# Reading substitutions in a minibinder for a DinB family protein

The starting design is a 70-residue minibinder that meets its target, a DinB family protein from Chitinophaga, with two helices and the loop between them.

Target sequence: MEADIRIAADSAISEMAGLLASCSQQQANQVPFAGSWTAAQVAEHIRMSVGGCVELLQGGAKPTTDRAPDAKVEDVKVFLNFDIKMQSPDFILPEDKEYDKDALVKEMENIRRGLNGALGGKDLTETLTDFDFPFLGQMTRLEVLHFATYHTLRHSHQLKKIIKTLRGVEV

Starting design: GEELKEEIRRVLKREFYLLEGFFGDDPKPFDEDNFVLPPEMIDFLKRAILRLMEKRHPGITEEDILEAIQ

Computed backbone of the complex, before any changes:
Amino acid sequence: MEADIRIAADSAISEMAGLLASCSQQQANQVPFAGSWTAAQVAEHIRMSVGGCVELLQGGAKPTTDRAPDAKVEDVKVFLNFDIKMQSPDFILPEDKEYDKDALVKEMENIRRGLNGALGGKDLTETLTDFDFPFLGQMTRLEVLHFATYHTLRHSHQLKKIIKTLRGVEV
Amino acid sequence: GEELKEEIRRVLKREFYLLEGFFGDDPKPFDEDNFVLPPEMIDFLKRAILRLMEKRHPGITEEDILEAIQ
């Protein structure tokens, strides 16, 4: 269970890195259709959010006494529902600029290493105290790993659609 | 009451604004006056709002929340 989510998180970030790496610099920064993020913007969004999880995982923690340590996982699973569309607020939007695609791929690999290092020897059932997730509040390391995994998978799904559009429909 | 429902709506708008920052798929600006509550999130929102507000509003119920978000 705990080992499975660590593998899933690593796998999810590796998949996104691979998808981004499959794009040229121009493709990664090409808007696929009006109103869409570019592939680079999707990856930058994950870099900011999941990179923040790496920092959180290493911060303040306390024993979890008020609930089961996986009690919020069902709420976090909302990210896997690809039929839900939401707008991003301005404060965490990726910038409207050209990104260095190879640098972003490197940052995804840095995040993978950071996650693996941040979890070494730590109790995944402890509640992390440095950040309240919107609606969810403080979460355990286990719940944050589920968030990082599901959030990345949701945006990998988005990234696959972007790449498909940039390559055109089947002939 | 109506005052409680208005408070639920204010909390919902603030938290949804923050939530969309983590989960958003689109580069459109957030419009707090016209945001559309995704129906698939109703059960999640009931649990979350109860957790956020039950200390200050110990009599709050899921029905109060459902009435506020309709």

Both helices gather hydrophobic side chains around target F135. Binder F22 and F23 lie against target F147, F79 and M86, while the loop runs past target W37 and S88. All structures here are computed, and every statement about binding comes from prediction, not measurement.

Each variant is compared with the parent sequence, meaning the best design so far.

## E to S at position 40, R to N at position 47

What happens when two charged residues in the second helix become neutral?

Result: The variant is about as good a predicted binder as the parent sequence, which stays. S40 touches target F82, whereas E40 touched target I84. N47 loses the salt bridge to target D75, suggesting that this charge pair is dispensable here.

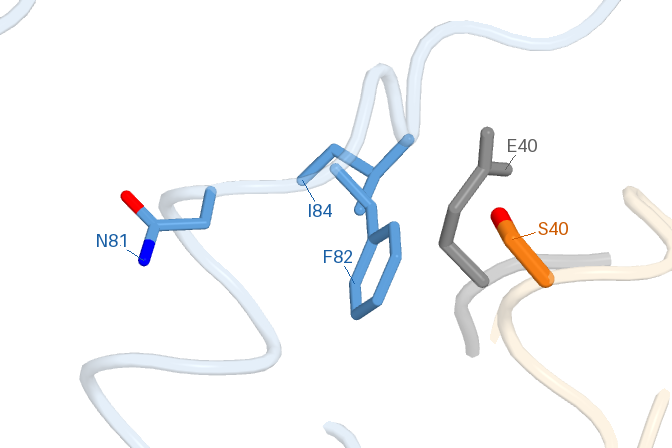
E to S at position 40 near target N81, F82 and I84, with the old side chain gray, the new one orange and target residues blue. Throughout, dashed lines are the polar contacts of just the one model drawn; the text goes by what most predictions agree on, which may be fewer bonds.

## A to G at position 48

Does removing a methyl group from the second helix matter?

Result: This is a far better predicted binder and becomes the parent sequence. A48 rested against target F135, which G48 only grazes. Binder F23 gains contact with target V78, and binder E20 with target P89. Glycine usually destabilizes helices, but the extra room may let the binder settle better around F135.

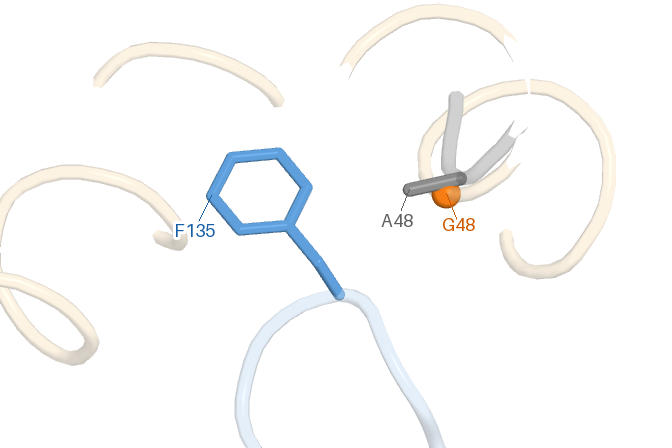
A to G at position 48 beside target F135.

## E to L at position 20, G to D at position 24

What if the first helix loses an acid and the loop gains one?

Result: Predicted binding is essentially unchanged, so neither substitution is kept. L20 retains contact with target M86 and P89. D24 hydrogen-bonds to target W37, but binder F22 and F23 lose backbone bonds to target H45 and H155, respectively. Gains and losses may cancel.

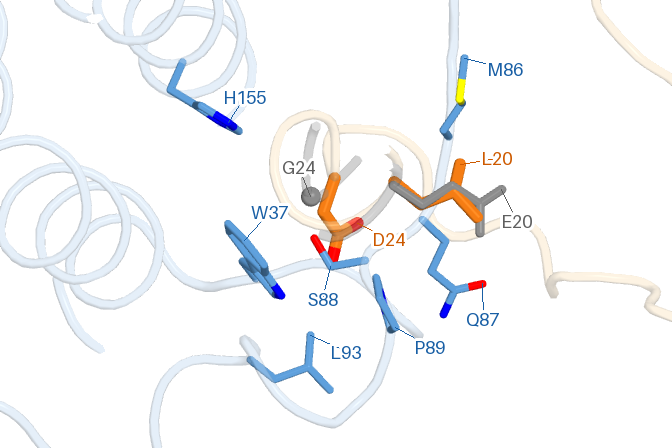
E to L at position 20 and G to D at position 24 near target W37, M86, Q87 and S88.

## F to W at position 16, I to R at position 49

How does a larger ring in one helix combine with a charge in the other?

Result: The variant is expected to be a much weaker binder and is dropped. F16 and I49 both touched target F135, and F16 also reached target M86. The new complex cannot be modelled reliably. Crowding by tryptophan or burial of arginine's charge could be responsible.

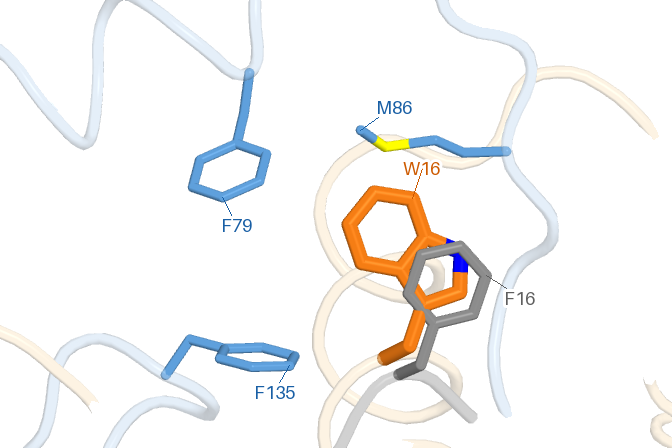
F to W at position 16 with target F79, M86 and F135.

## F to M at position 23, G to S at position 24

What follows from a flexible side chain ending the first helix and a serine beside it?

Result: The variant is level with the parent sequence as a predicted binder and is not adopted. Like F23, M23 nestles against target V78, F79, I84 and M86, so a sizeable nonaromatic hydrophobe seems to fit. S24 hydrogen-bonds to target S88, as the glycine backbone did.

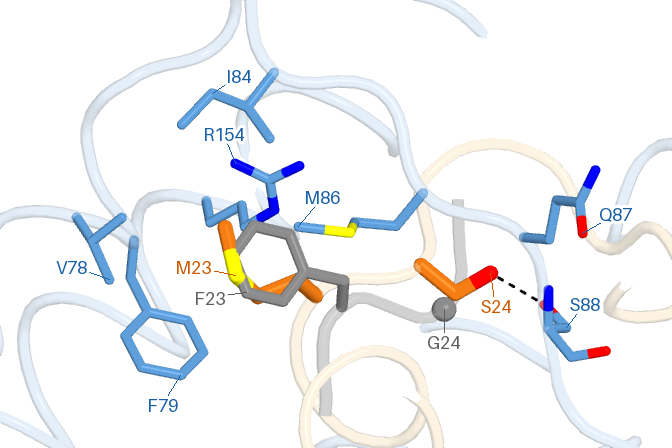
F to M at position 23 and G to S at position 24 near target F79, I84, M86 and S88.

## D to S at position 26, P to K at position 27

How does the loop respond to losing an acid and a proline?

Result: A better predicted binder emerges, and both substitutions carry forward. S26 still bonds to target S88 through its backbone, though the bond to target M86 goes. K27 keeps contact with target G35 and W37 and adds a backbone hydrogen bond to G35. Lysine has the backbone NH that proline lacks, which may help, but neither substitution is tested alone.

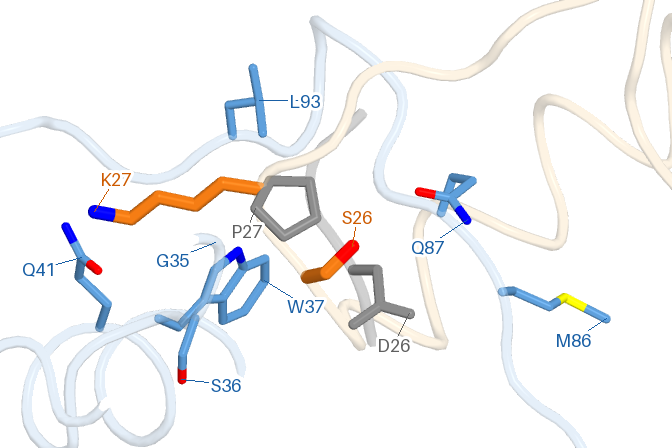
D to S at position 26 and P to K at position 27 near target G35, W37 and M86.

## F to Y at position 23

What does a hydroxyl on this ring do?

Result: It makes a poorer predicted binder, so F23 stays. Y23 hydrogen-bonds to the backbone of target V78, but its backbone bond to target H155 disappears, as do bonds from binder G24 and D25. The hydroxyl may shift the ring in a site better suited to nonpolar phenylalanine or methionine.

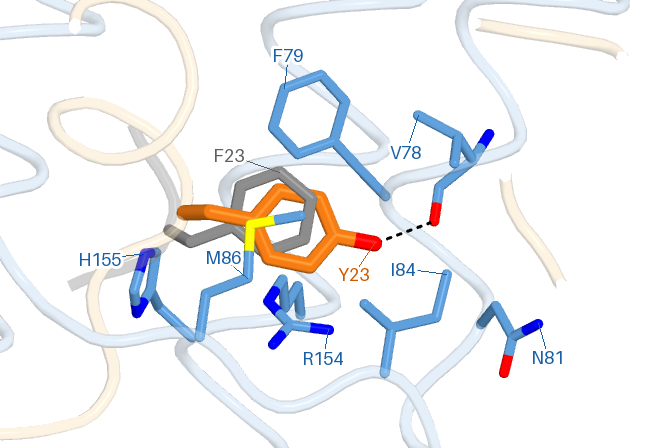
F to Y at position 23 among target V78, F79, M86 and H155.

## F to Y at position 30, I to L at position 49

What about conservative substitutions in the loop and second helix?

Result: The pair is expected to give a stronger binder and enters the parent sequence. Y30 rests against target Q87 and P89, which F30 only brushed. L49 keeps the contact with target F135, and binder K27 gains a hydrogen bond to target Q41. Closer loop contact or leucine's preference for helices could contribute.

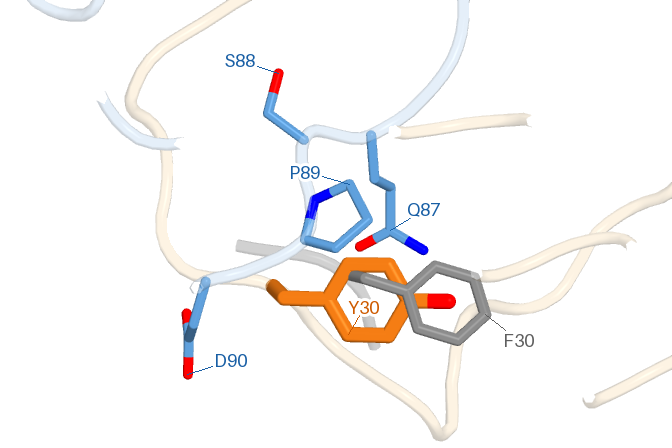
F to Y at position 30 beside target Q87, S88 and P89.

## E to Q at position 20, F to L at position 44

What happens with one charge and one ring fewer?

Result: This variant is a poorer predicted binder and is set aside. Q20 preserves the contacts of E20. The smaller L44 still touches target D75, V78 and F135 but no longer reaches target L136. Binder F22 also loses target F131, so the hydrophobic fit may loosen.

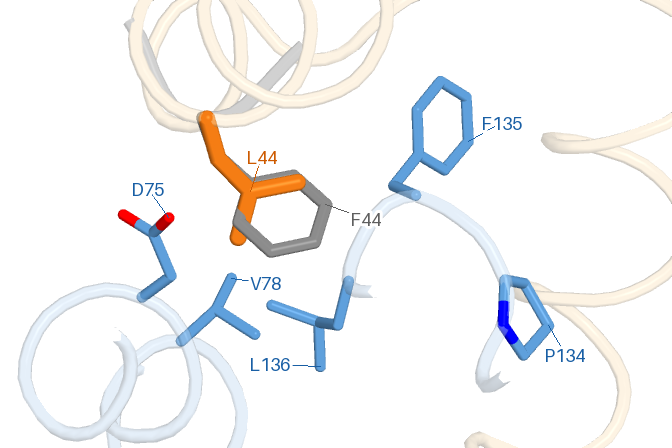
F to L at position 44 near target D75, V78, F135 and L136.

## E to Q at position 20, Y to F at position 30

How does glutamine fare with phenylalanine restored in the loop?

Result: Expected binding hardly moves, and the parent sequence stands. Q20 still touches target M86 and P89, while F30 makes only glancing contact with target Q87 and S88. This hints that L49 contributed to the earlier gain, without proving it.

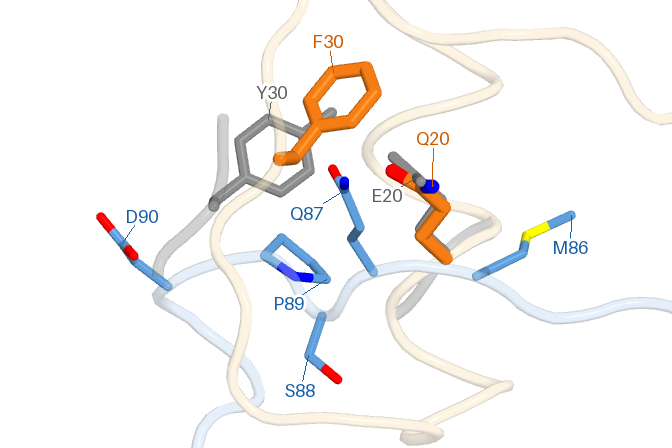
E to Q at position 20 and Y to F at position 30 near target M86, Q87 and P89.

## G to S at position 24, Y to F at position 30

What if that phenylalanine is paired with a loop serine?

Result: A weaker binder is expected, and both substitutions are dropped. S24 bonds to target S88, whereas G24 bonded to target Q158. F30 keeps target P89 but loses Q87, and binder F22 loses target H45 and F131. Each substitution was tolerated in another pairing, so together they may displace the loop.

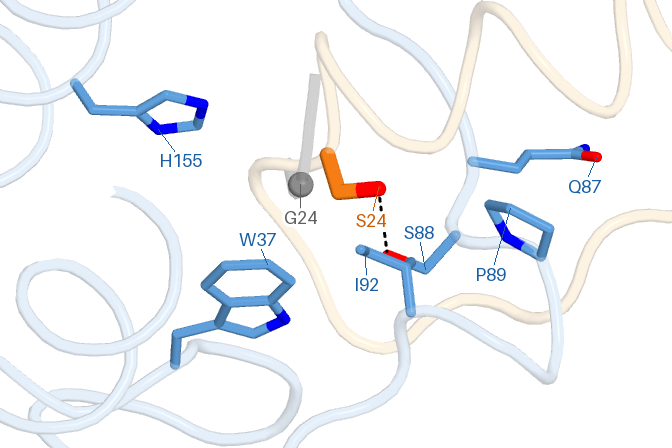
G to S at position 24 near target W37, S88 and H155.

## F to A at position 23, L to M at position 45

What comes of a small residue ending the first helix and a methionine in the second?

Result: The variant is a far poorer predicted binder and is discarded. A23 still touches target F79 and M86 but loses I84 and the side-chain contact with target R154. M45, like L45, meets target F135. An underfilled site at position 23 is the likelier cause, though it is not isolated.

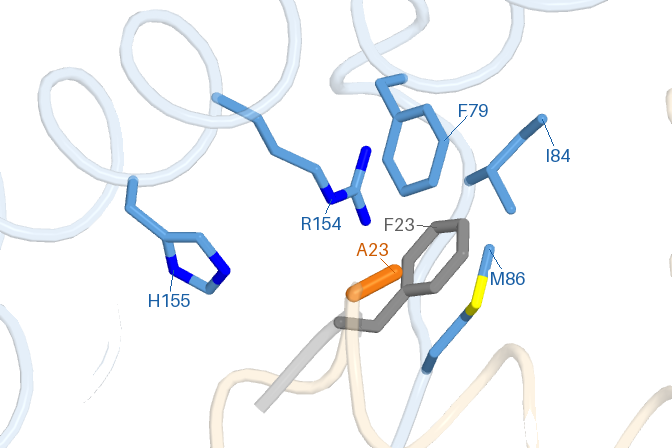
F to A at position 23 among target F79, I84, M86 and R154.

## E to Q at position 20

What does removing this charge do alone?

Result: It yields an equally good predicted binder, and E20 stays. Q20 keeps the contacts with target M86 and P89 and the hydrogen bond to the target Q87 backbone. The charge appears unnecessary.

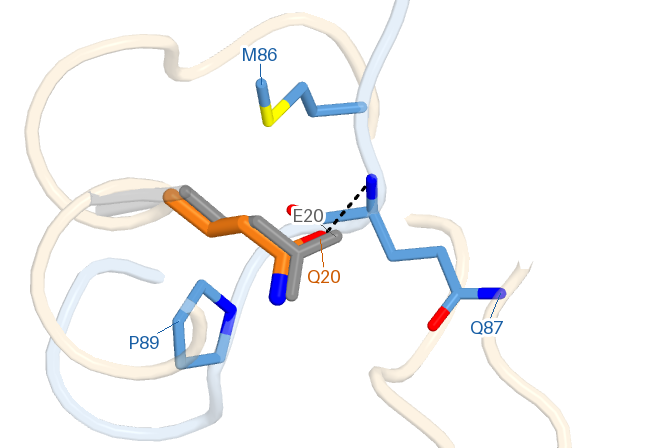
E to Q at position 20 beside target M86, Q87 and P89.

## R to H at position 47

How does histidine behave in the second helix?

Result: The binder is expected to be weaker, so R47 remains. The salt bridge to target D75 becomes a hydrogen bond, and binder S26 loses its backbone bonds to target W37 and S88. Since asparagine was tolerated in an earlier pair, lost charge alone is an unconvincing explanation.

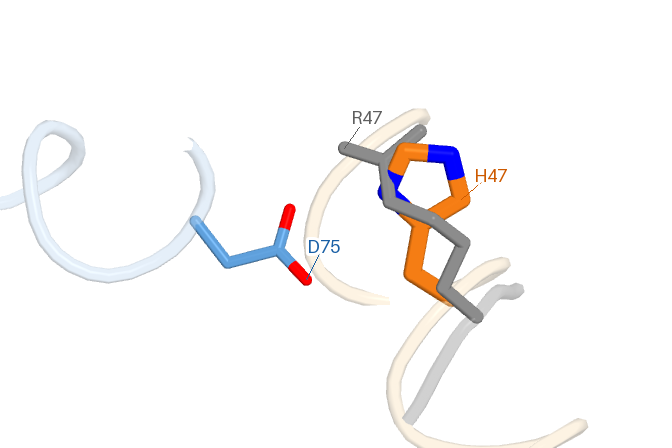
R to H at position 47 beside target D75.

## L to V at position 12, E to F at position 20

What if one side chain in the first helix shrinks and another becomes aromatic?

Result: This is a much poorer predicted binder and goes no further. V12 scarcely reaches target F135, which L12 lay against. F20 keeps target M86 and P89 but cannot hydrogen-bond to Q87. Leucine was tolerated at position 20 in an earlier pair, so ring bulk or the shortened residue 12 seems more suspect than lost polarity.

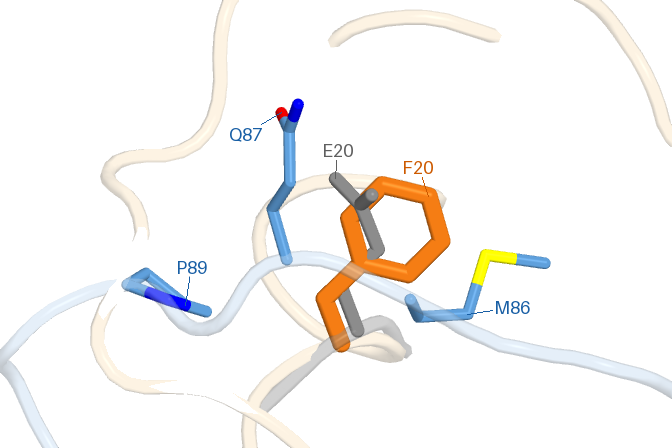
E to F at position 20 beside target M86, Q87 and P89.

## F to L at position 44

What does this substitution do alone?

Result: The variant is neither a better nor a poorer predicted binder, and F44 is retained. L44 again loses target L136, while binder P38 gains target I84 and M86, perhaps compensating. Q20 and L44 are thus tolerated separately but not together, which the contacts do not explain.

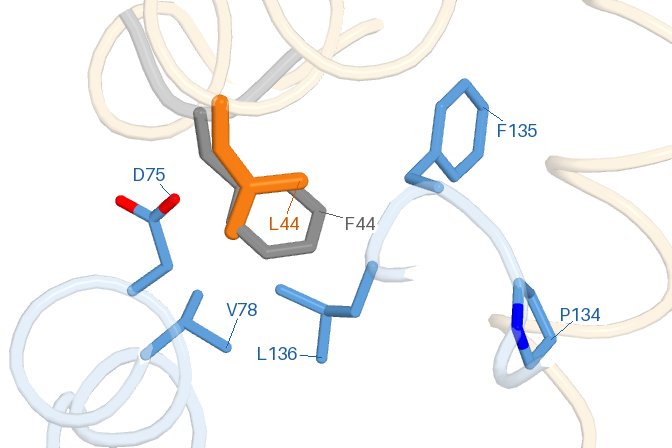
F to L at position 44 with target V78, F135 and L136.

## What the predictions favor

The best design carries G48, S26, K27, Y30 and L49. It has a confidently modelled interface and is a far better predicted binder than the starting design.

Final design: GEELKEEIRRVLKREFYLLEGFFGDSKKPYDEDNFVLPPEMIDFLKRGLLRLMEKRHPGITEEDILEAIQ

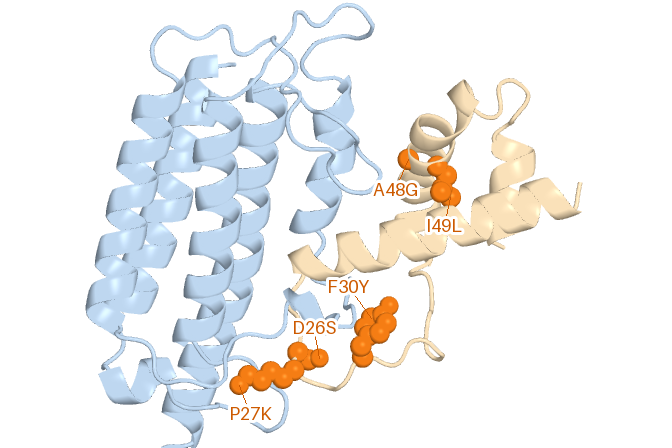
The final complex, with the target pale blue, the binder pale orange and side chains that differ from the start as orange spheres.

The predictions favor a hydrophobic cradle for target F135, built from binder L12, F16, L19, F44, L45 and L49, with glycine at position 48 apparently making room. Binder F22 lies against target F131 and F147. Position 23 suits phenylalanine, or possibly methionine, against target F79, I84 and M86. In the loop, the favored S26 and K27 form backbone hydrogen bonds with target G35, W37 and S88. Binder position 20 needs no charge.

Avoid tyrosine at binder position 23 and histidine at 47. The largest predicted losses come from pairs: W16 with R49, A23 with M45, and V12 with F20. Avoid also Q20 with L44 and S24 with F30, since substitutions tolerated in one setting can lower predicted binding in another.